# Fitting a minibinder to a Vibrio sigma-70 region 2 protein

This site mixes hydrophobic valines with small hydroxyl groups, amides, and flexible, positively charged lysines and arginines. The chemical problem was how to cover such a surface while compensating its polar groups for the water they would lose.

The target was an RNA polymerase sigma-70 region 2 domain-containing protein from Vibrio: MRSLEMKAPNRKERIDDLLQHVANEVYAFVHESGQTSNEGWVSSVVIQKQLGLKQYCAPIGSSNDTPKSWLFNIVMRRLQEQNKVEYRRAGSRVSYRSSHFH

The starting binder was a helical miniprotein of 91 residues: SLDSLPEERREFIREEVIENIEDQAEKRQPLSPEHLRRYEEALEEVKGYPLEEAFERIIDVMASFIESEEKREKFLRAAREVVEDYRREVQ

This is the structural model for those sequences.
């Protein structure tokens, strides 16, 4: 009997795997959408809205007046650290491009 | 002008610009259910418009939902800058 196999897997590793799967889907969208854009850039607003990632992450009942799309930001930071996307800011508009756009 | 782009590029630009205009309005005033219904009617209306006319119509509709004159002027400025950014990118 392998009693260790009856315990839940390492939750930290499982969460990391799930985040990577989300990142893969987001990368695919940015790469594919970039094929019809000027020089590969896709705005962060479009990425968030088309993929259902536009969320505010303040706890219910908090007085935070500036909620952020924390899941999206975590995913995009992950893709940047993996060298899969580039970041660009023009005023208030943020855009991303696949690093393999060429 | 944006309307001279190939069809696939025009559809990309339409989505980019309209979504960014919408984001600028939502930052200043959340849409009521009645405003959302009128906005959806405007989105359907502009499907047959040239891009430049579609953007101006959507900007006008969204501006009409913003009650604060100060926030409305900030929205108008930001929304027109979105359109101008895309014009510059395609030149």
């Amino acid at each position: 009997m392998r009693s260790l196999e009856m315990k839940a897997p390492n939750r930290k590793e499982r969460i990391d795997d799930l985040l990577q799967h989300v990142a893969n889907e987001v990368y695919a969208f940015v790469h594919e959408s970039g094929q019809t854009s000027n020089e590969g850039w896709v705005s962060s607003v479009v990425i968030q809205k088309q993929l259902g990632l536009k969320q505010y992450c303040a706890p219910i009942g908090s007085s935070n007046d500036t909620p952020k799309s924390w899941l999206f930001n975590i995913v995009m930071r992950r893709l940047q650290e993996q060298n899969k996307v580039e970041y660009r800011r023009a005023g208030s508009r943020v855009s991303y491009r696949s690093s393999h756009f060429h | 002008s944006l309307d001279s782009l190939p069809e696939e590029r025009r559809e990309f630009i339409r989505e980019e610009v309209i979504e960014n205009i919408e984001d600028q309005a939502e930052k200043r005033q959340p849409l009521s259910p009645e405003h959302l219904r009128r906005y959806e009617e405007a989105l359907e209306e502009v499907k047959g418009y040239p891009l430049e006319e579609a953007f101006e119509r959507i900007i006008d509709v969204m501006a009409s939902f913003i009650e604060s004159e100060e926030k409305r002027e900030k929205f108008l400025r930001a929304a027109r800058e979105v359109v101008e950014d895309y014009r510059r990118e395609v030149q």

All structures and binding outcomes here were computed predictions, not measurements. Each candidate was made from, and compared with, the best design so far, called the reference.

## 1. F12L+E22S

With F12L+E22S, the binder was predicted to bind less readily. Its F12 had rested against target T36 and S37, and its E22 had paired with target K49. The candidate had no reliable pose, so losing the ring, the charge or both could have been responsible.

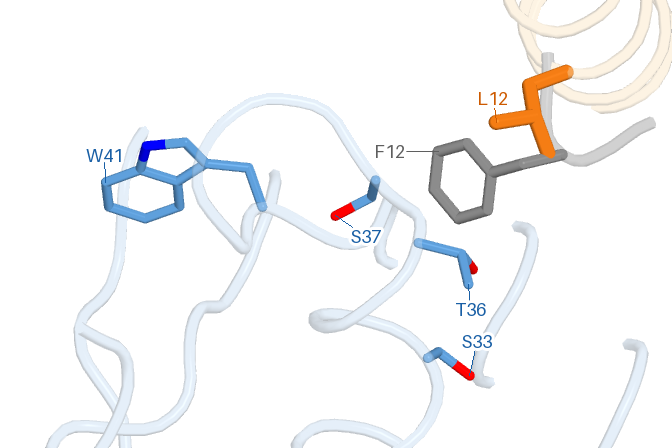
F12L beside target T36, S37 and W41, with the old side chain gray, the new one orange and target residues blue. Only one of the repeated predictions is pictured each time, with dashes for its possible hydrogen bonds; the text counts only contacts that most of the models share.

## 2. E16D

For E16D, the predicted outcome was a loss of affinity. Binder E16 had hydrogen-bonded to both the backbone and side chain of target S43 while touching V46. No dependable pose emerged, but aspartate keeps the charge and is one methylene shorter, suggesting that reach mattered.

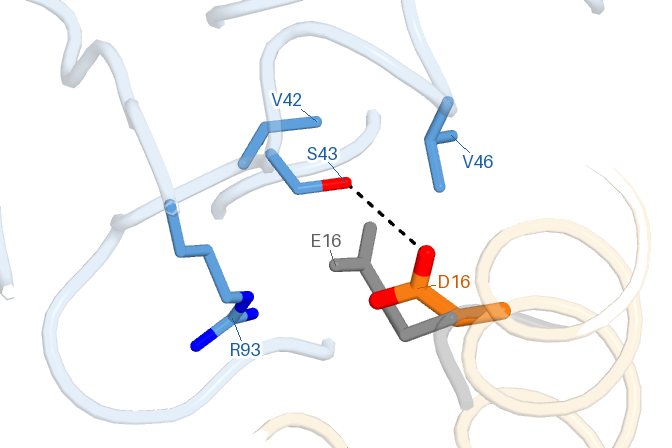
E16D with target V42, S43, V46 and R93.

## 3. F12Y+D23E

Introducing F12Y+D23E gave looser modelled binding. Binder F12 had lain on target T36 and S37, while binder D23 had touched target V45 and formed a salt bridge with K54. Both swaps were conservative, adding a hydroxyl and a methylene, yet the pose became uncertain, and neither could be singled out.

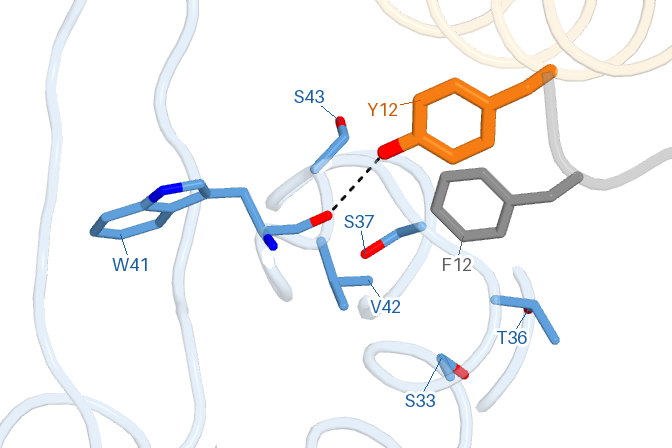
F12Y near target T36, S37, W41 and V42.

## 4. E19M+D23Y

Carrying E19M+D23Y, the binder was expected to engage less readily. The two acids had covered target V46 and V45 and paired with K49 and K54, respectively. Removing both charges may have cost more than the hydrophobic replacements returned, though no trustworthy pose showed this. The starting design remained the reference.

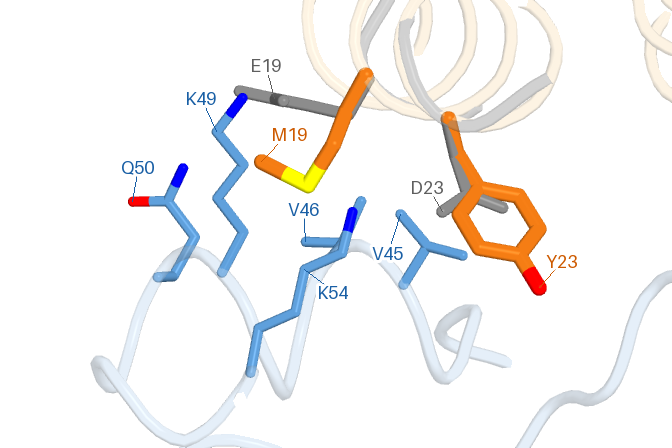
E19M+D23Y laid onto the earlier pose, with target V45, V46, K49 and K54.

## 5. E19Y+K74R

The prediction for E19Y+K74R was a gain of affinity. Binder Y19 gave up the salt bridge to target K49, kept the packing against V46 and K49, and added packing and a hydrogen bond with Q50. A broad ring with a polar tip plausibly suited this mixed patch. Binder position 74 had no persistent contact either way, although its effect was not isolated. Both swaps entered the reference.

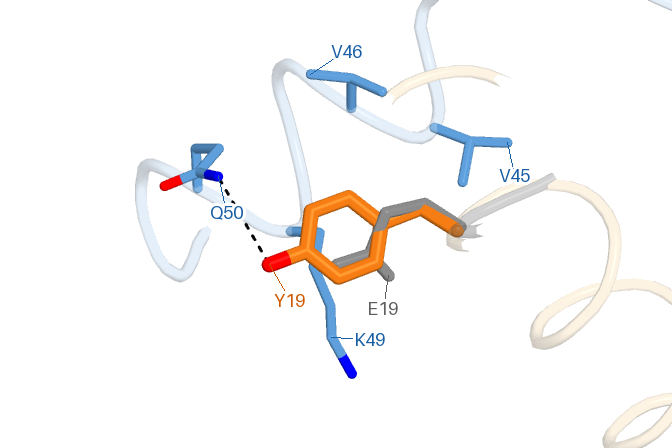
E19Y with target V45, V46, K49 and Q50.

## 6. N20D+E89Q

Once N20D+E89Q was introduced, computed binding became far looser. Binder N20 had hydrogen-bonded to target S43 and touched V45; binder E89 had paired with target R88 and R93. The candidate could not be placed reliably. One swap removed a hydrogen-bond donor and the other a charge facing arginines, and either might have been costly.

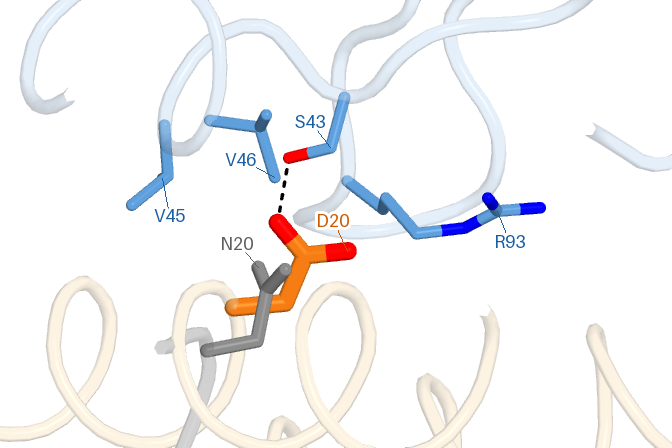
N20D among target S43, V45, V46 and R93.

## 7. E8P

With E8P, the binder was predicted to bind more readily, and the swap was kept. Both side chains leaned on target T36, so the contacts did not explain the gain. Proline may have steadied the beginning of the binder's first helix, where its restricted backbone is often tolerated.

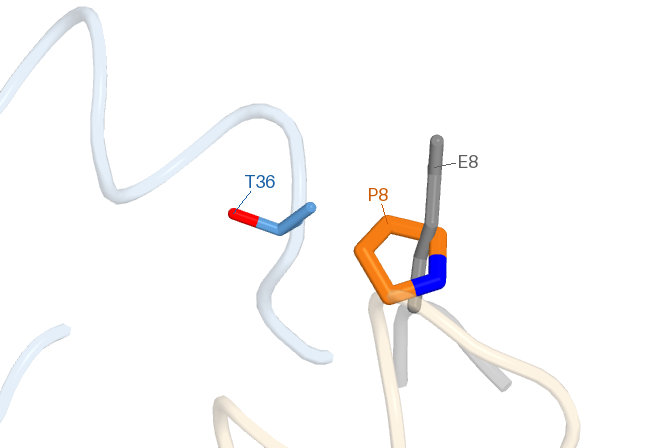
E8P next to target T36.

## 8. I13A+E15L+D85W

For I13A+E15L+D85W, predicted affinity rose. Binder position 15 traded a hydrogen bond to target Q50 for packing on V46. On the fourth helix, binder W85 lay against target R93, which aspartate had only grazed, while binder position 13 stayed off the interface.

Elsewhere, binder F12 and V90 gained contact with target V42 and N38, respectively, and binder Y86 lost its packing on target R93. More nonpolar burial was a reasonable explanation, but no single swap could take the credit. All three were carried forward.

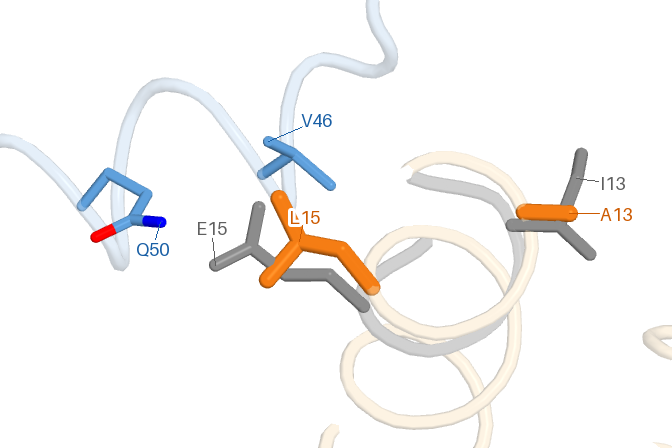
E15L and I13A, with target V46 and Q50.

## 9. Q24E+H35Q

Introducing Q24E+H35Q tightened modelled binding. Binder Q24 had lacked a regular partner, whereas E24 formed a salt bridge with target R93, and binder N20 gained a hydrogen bond to the same arginine. This small network probably helped, though the swap at binder position 35, off the interface on the second helix, was not tested separately. Both joined the reference.

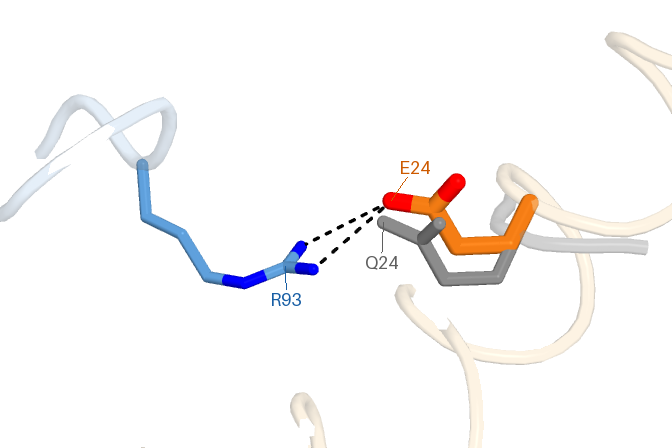
Q24E and target R93.

## 10. D23Q

Bearing D23Q, the binder was expected to bind less readily. Glutamine still touched target V45, but the salt bridge to target K54 became a hydrogen bond, and binder L15 lost contact with target V46. A neutral amide was apparently a poorer partner for this lysine than the short acid.

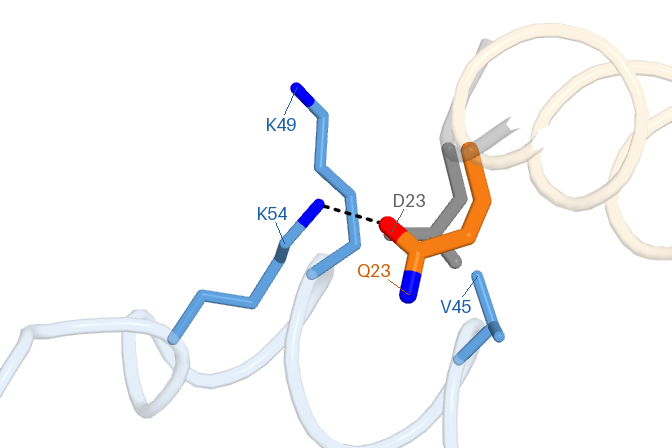
D23Q with target V45, K49 and K54.

## 11. S4E+R28I

The prediction for S4E+R28I was essentially unchanged affinity. Neither binder position, one in a loop and the other in the first helix, held a lasting target contact before or after, which fitted the result. The swaps were not kept.

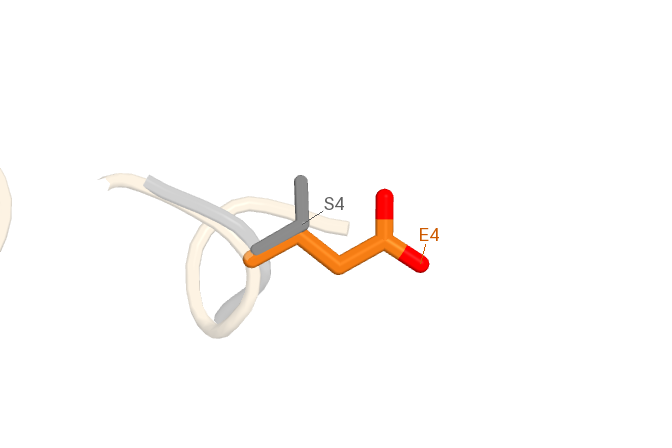
S4E, with no target residue near enough to draw.

## 12. R9V

Putting in R9V loosened computed binding. Binder R9 had hydrogen-bonded to target N38, whereas valine only brushed T36. Binder P8 also lost its contact with target T36, and binder E24 its bridge to target R93, suggesting that the long arginine had helped seat the whole helix.

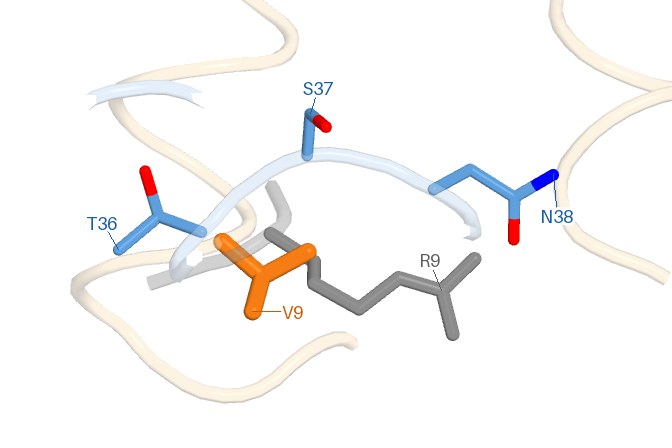
R9V beside target T36, S37 and N38.

## 13. E16W+V90S

With E16W+V90S, the binder was predicted to bind far less readily. Binder E16 had held target S43 through hydrogen bonds, and binder V90 had rested on target N38. No convincing pose remained. A bulky indole cannot reproduce a carboxylate's bonding, a likely cause, although losing the valine may have contributed.

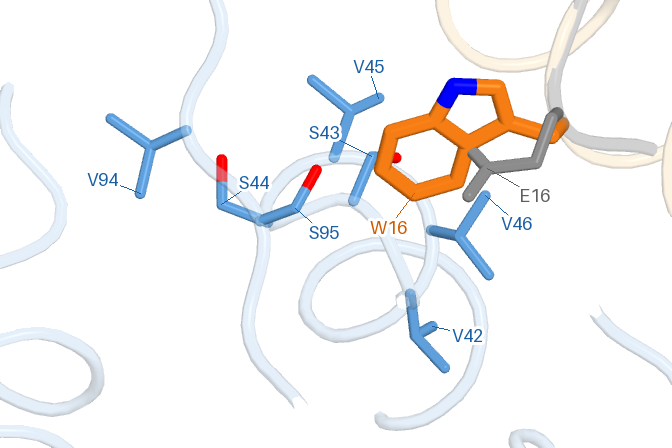
E16W laid onto the earlier pose, with target V42, S43, V45 and V46.

## 14. K71L

For K71L, predicted affinity stayed about the same. Neither lysine nor leucine at this position on the binder's fourth helix made sustained contact with the target, and the reference kept its lysine.

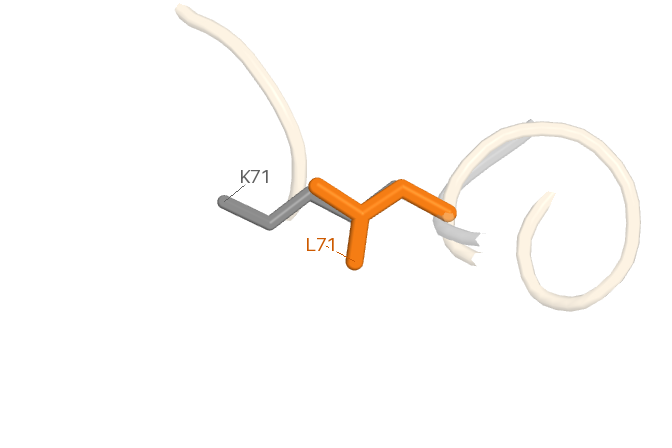
K71L, with no target residue within drawing distance.

## 15. D23N+E24Q

Introducing D23N+E24Q made modelled binding much looser. The binder's two acids had paired with target K54 and R93, respectively, and the amide version had no well-defined pose. Because the swaps nearly preserved shape, lost charge was the likeliest explanation, in keeping with D23Q.

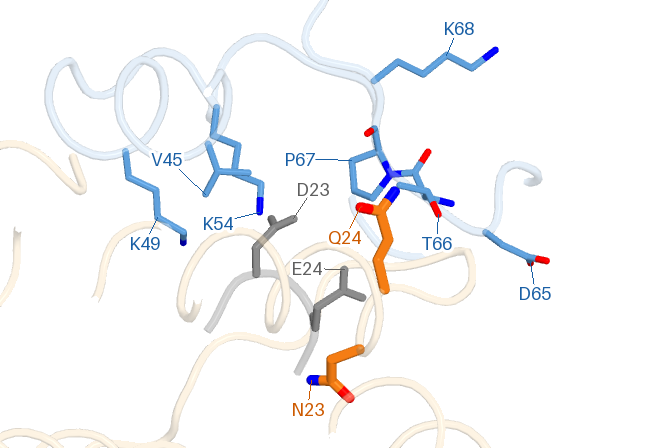
D23N+E24Q laid onto the earlier pose, with target residues including V45, K49 and K54.

## 16. E26D+V82M

Carrying E26D+V82M, the binder was expected to engage far less readily. The shorter binder D26 scarcely reached target K54, losing the salt bridge. Binder M82 pressed on target R93, which valine had only skimmed, while binder N20 and E24 lost their bonds to that arginine. Methionine may have disturbed the network. The added packing, including binder W85 on target A90, evidently did not compensate.

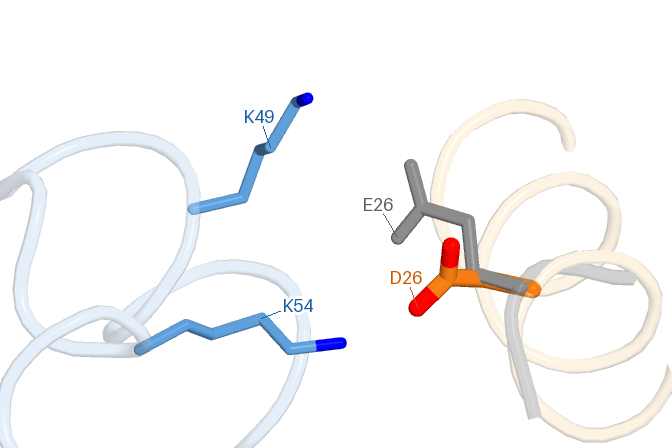
E26D with target K49 and K54.

## 17. P8Y+E16L+W85D

The predicted outcome of P8Y+E16L+W85D was a large loss of affinity. Binder P8, E16 and W85 had engaged target T36, S43 and R93, respectively, and the candidate's placement was too uncertain to interpret. The effects could not be separated, but leucine's inability to hydrogen-bond through its side chain fitted the earlier losses at binder position 16.

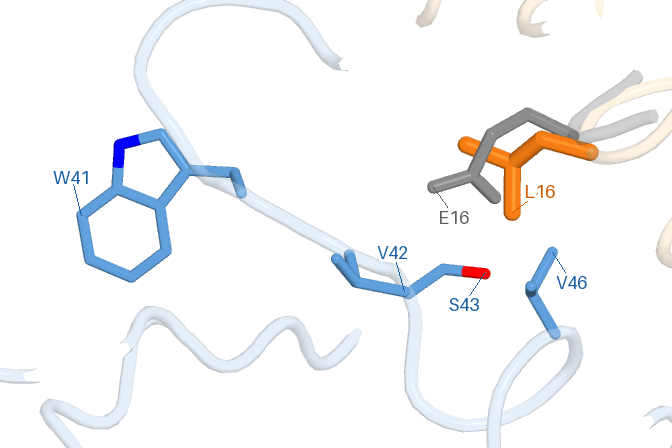
E16L laid onto the earlier pose, with target W41, V42, S43 and V46.

## 18. Y19L+Y86F

Introducing Y19L+Y86F gave looser computed binding. Binder L19 touched target V46, K49 and Q50 as tyrosine had, while binder position 86 lost a marginal contact with target N38. Binder F12 and L15 came away from target V42 and V46, although binder W85 and E89 gained packing on target A90 and N38. The binder may have shifted at the expense of its first helix, through either swap.

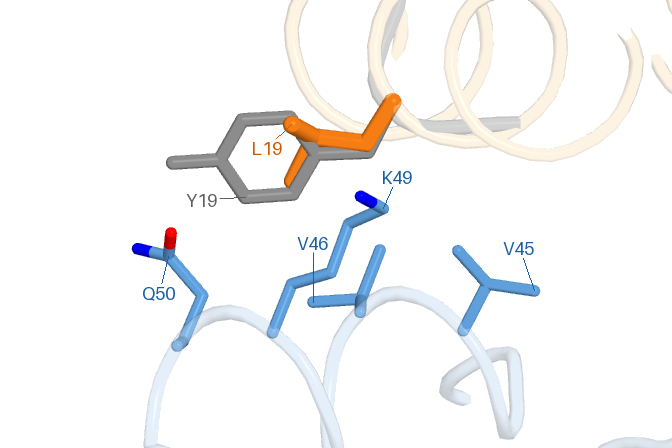
Y19L with target V45, V46, K49 and Q50.

## The resulting design

Candidate 9 was the best overall: SLDSLPEPRREFARLEVIYNIEDEAEKRQPLSPEQLRRYEEALEEVKGYPLEEAFERIIDVMASFIESEEKRERFLRAAREVVEWYRREVQ

It carried E8P+I13A+E15L+E19Y+Q24E+H35Q+K74R+D85W. Its interface was modelled with confidence, and its predicted binding was far better than that of the starting design.

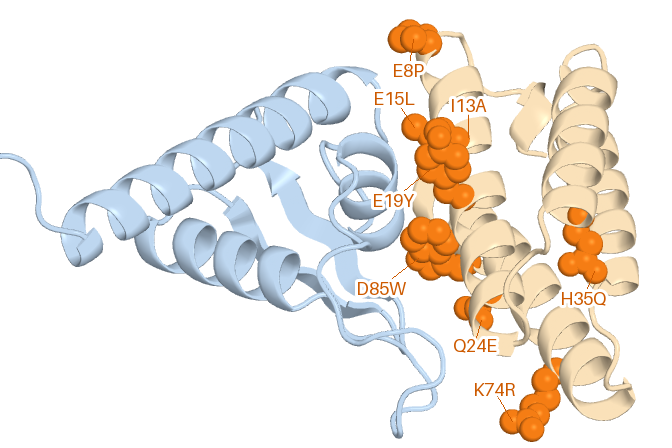
The whole final complex, with the target pale blue, the binder pale orange and side chains that differ from the start as orange spheres.

## What this target wants

The predictions favored a first helix with precisely sized polar groups at its centre: binder E16 and N20 on target S43. Every candidate replacing that glutamate fared worse, even with aspartate alone. Around this centre they favored nonpolar packing, with binder P8 and F12 near target T36, and binder L15 and aromatic Y19 over target V46 and Q50. A long donor, binder R9, reached target N38.

The favored design also met the target's positive residues with acids: binder E22 for K49, D23 and E26 for K54, E24 for R93, and E89 for R88. From the fourth helix, binder W85 and V90 added nonpolar cover on target R93 and N38. Many of these preferences came from combined swaps and remained inferences.

The predictions argued against neutralizing or resizing those acids, shortening binder R9, or disturbing the polar network around target R93. Acid was not preferred everywhere, however: at binder positions 8, 15, 19 and 85, the favored design had exchanged it for a side chain that packed against the target.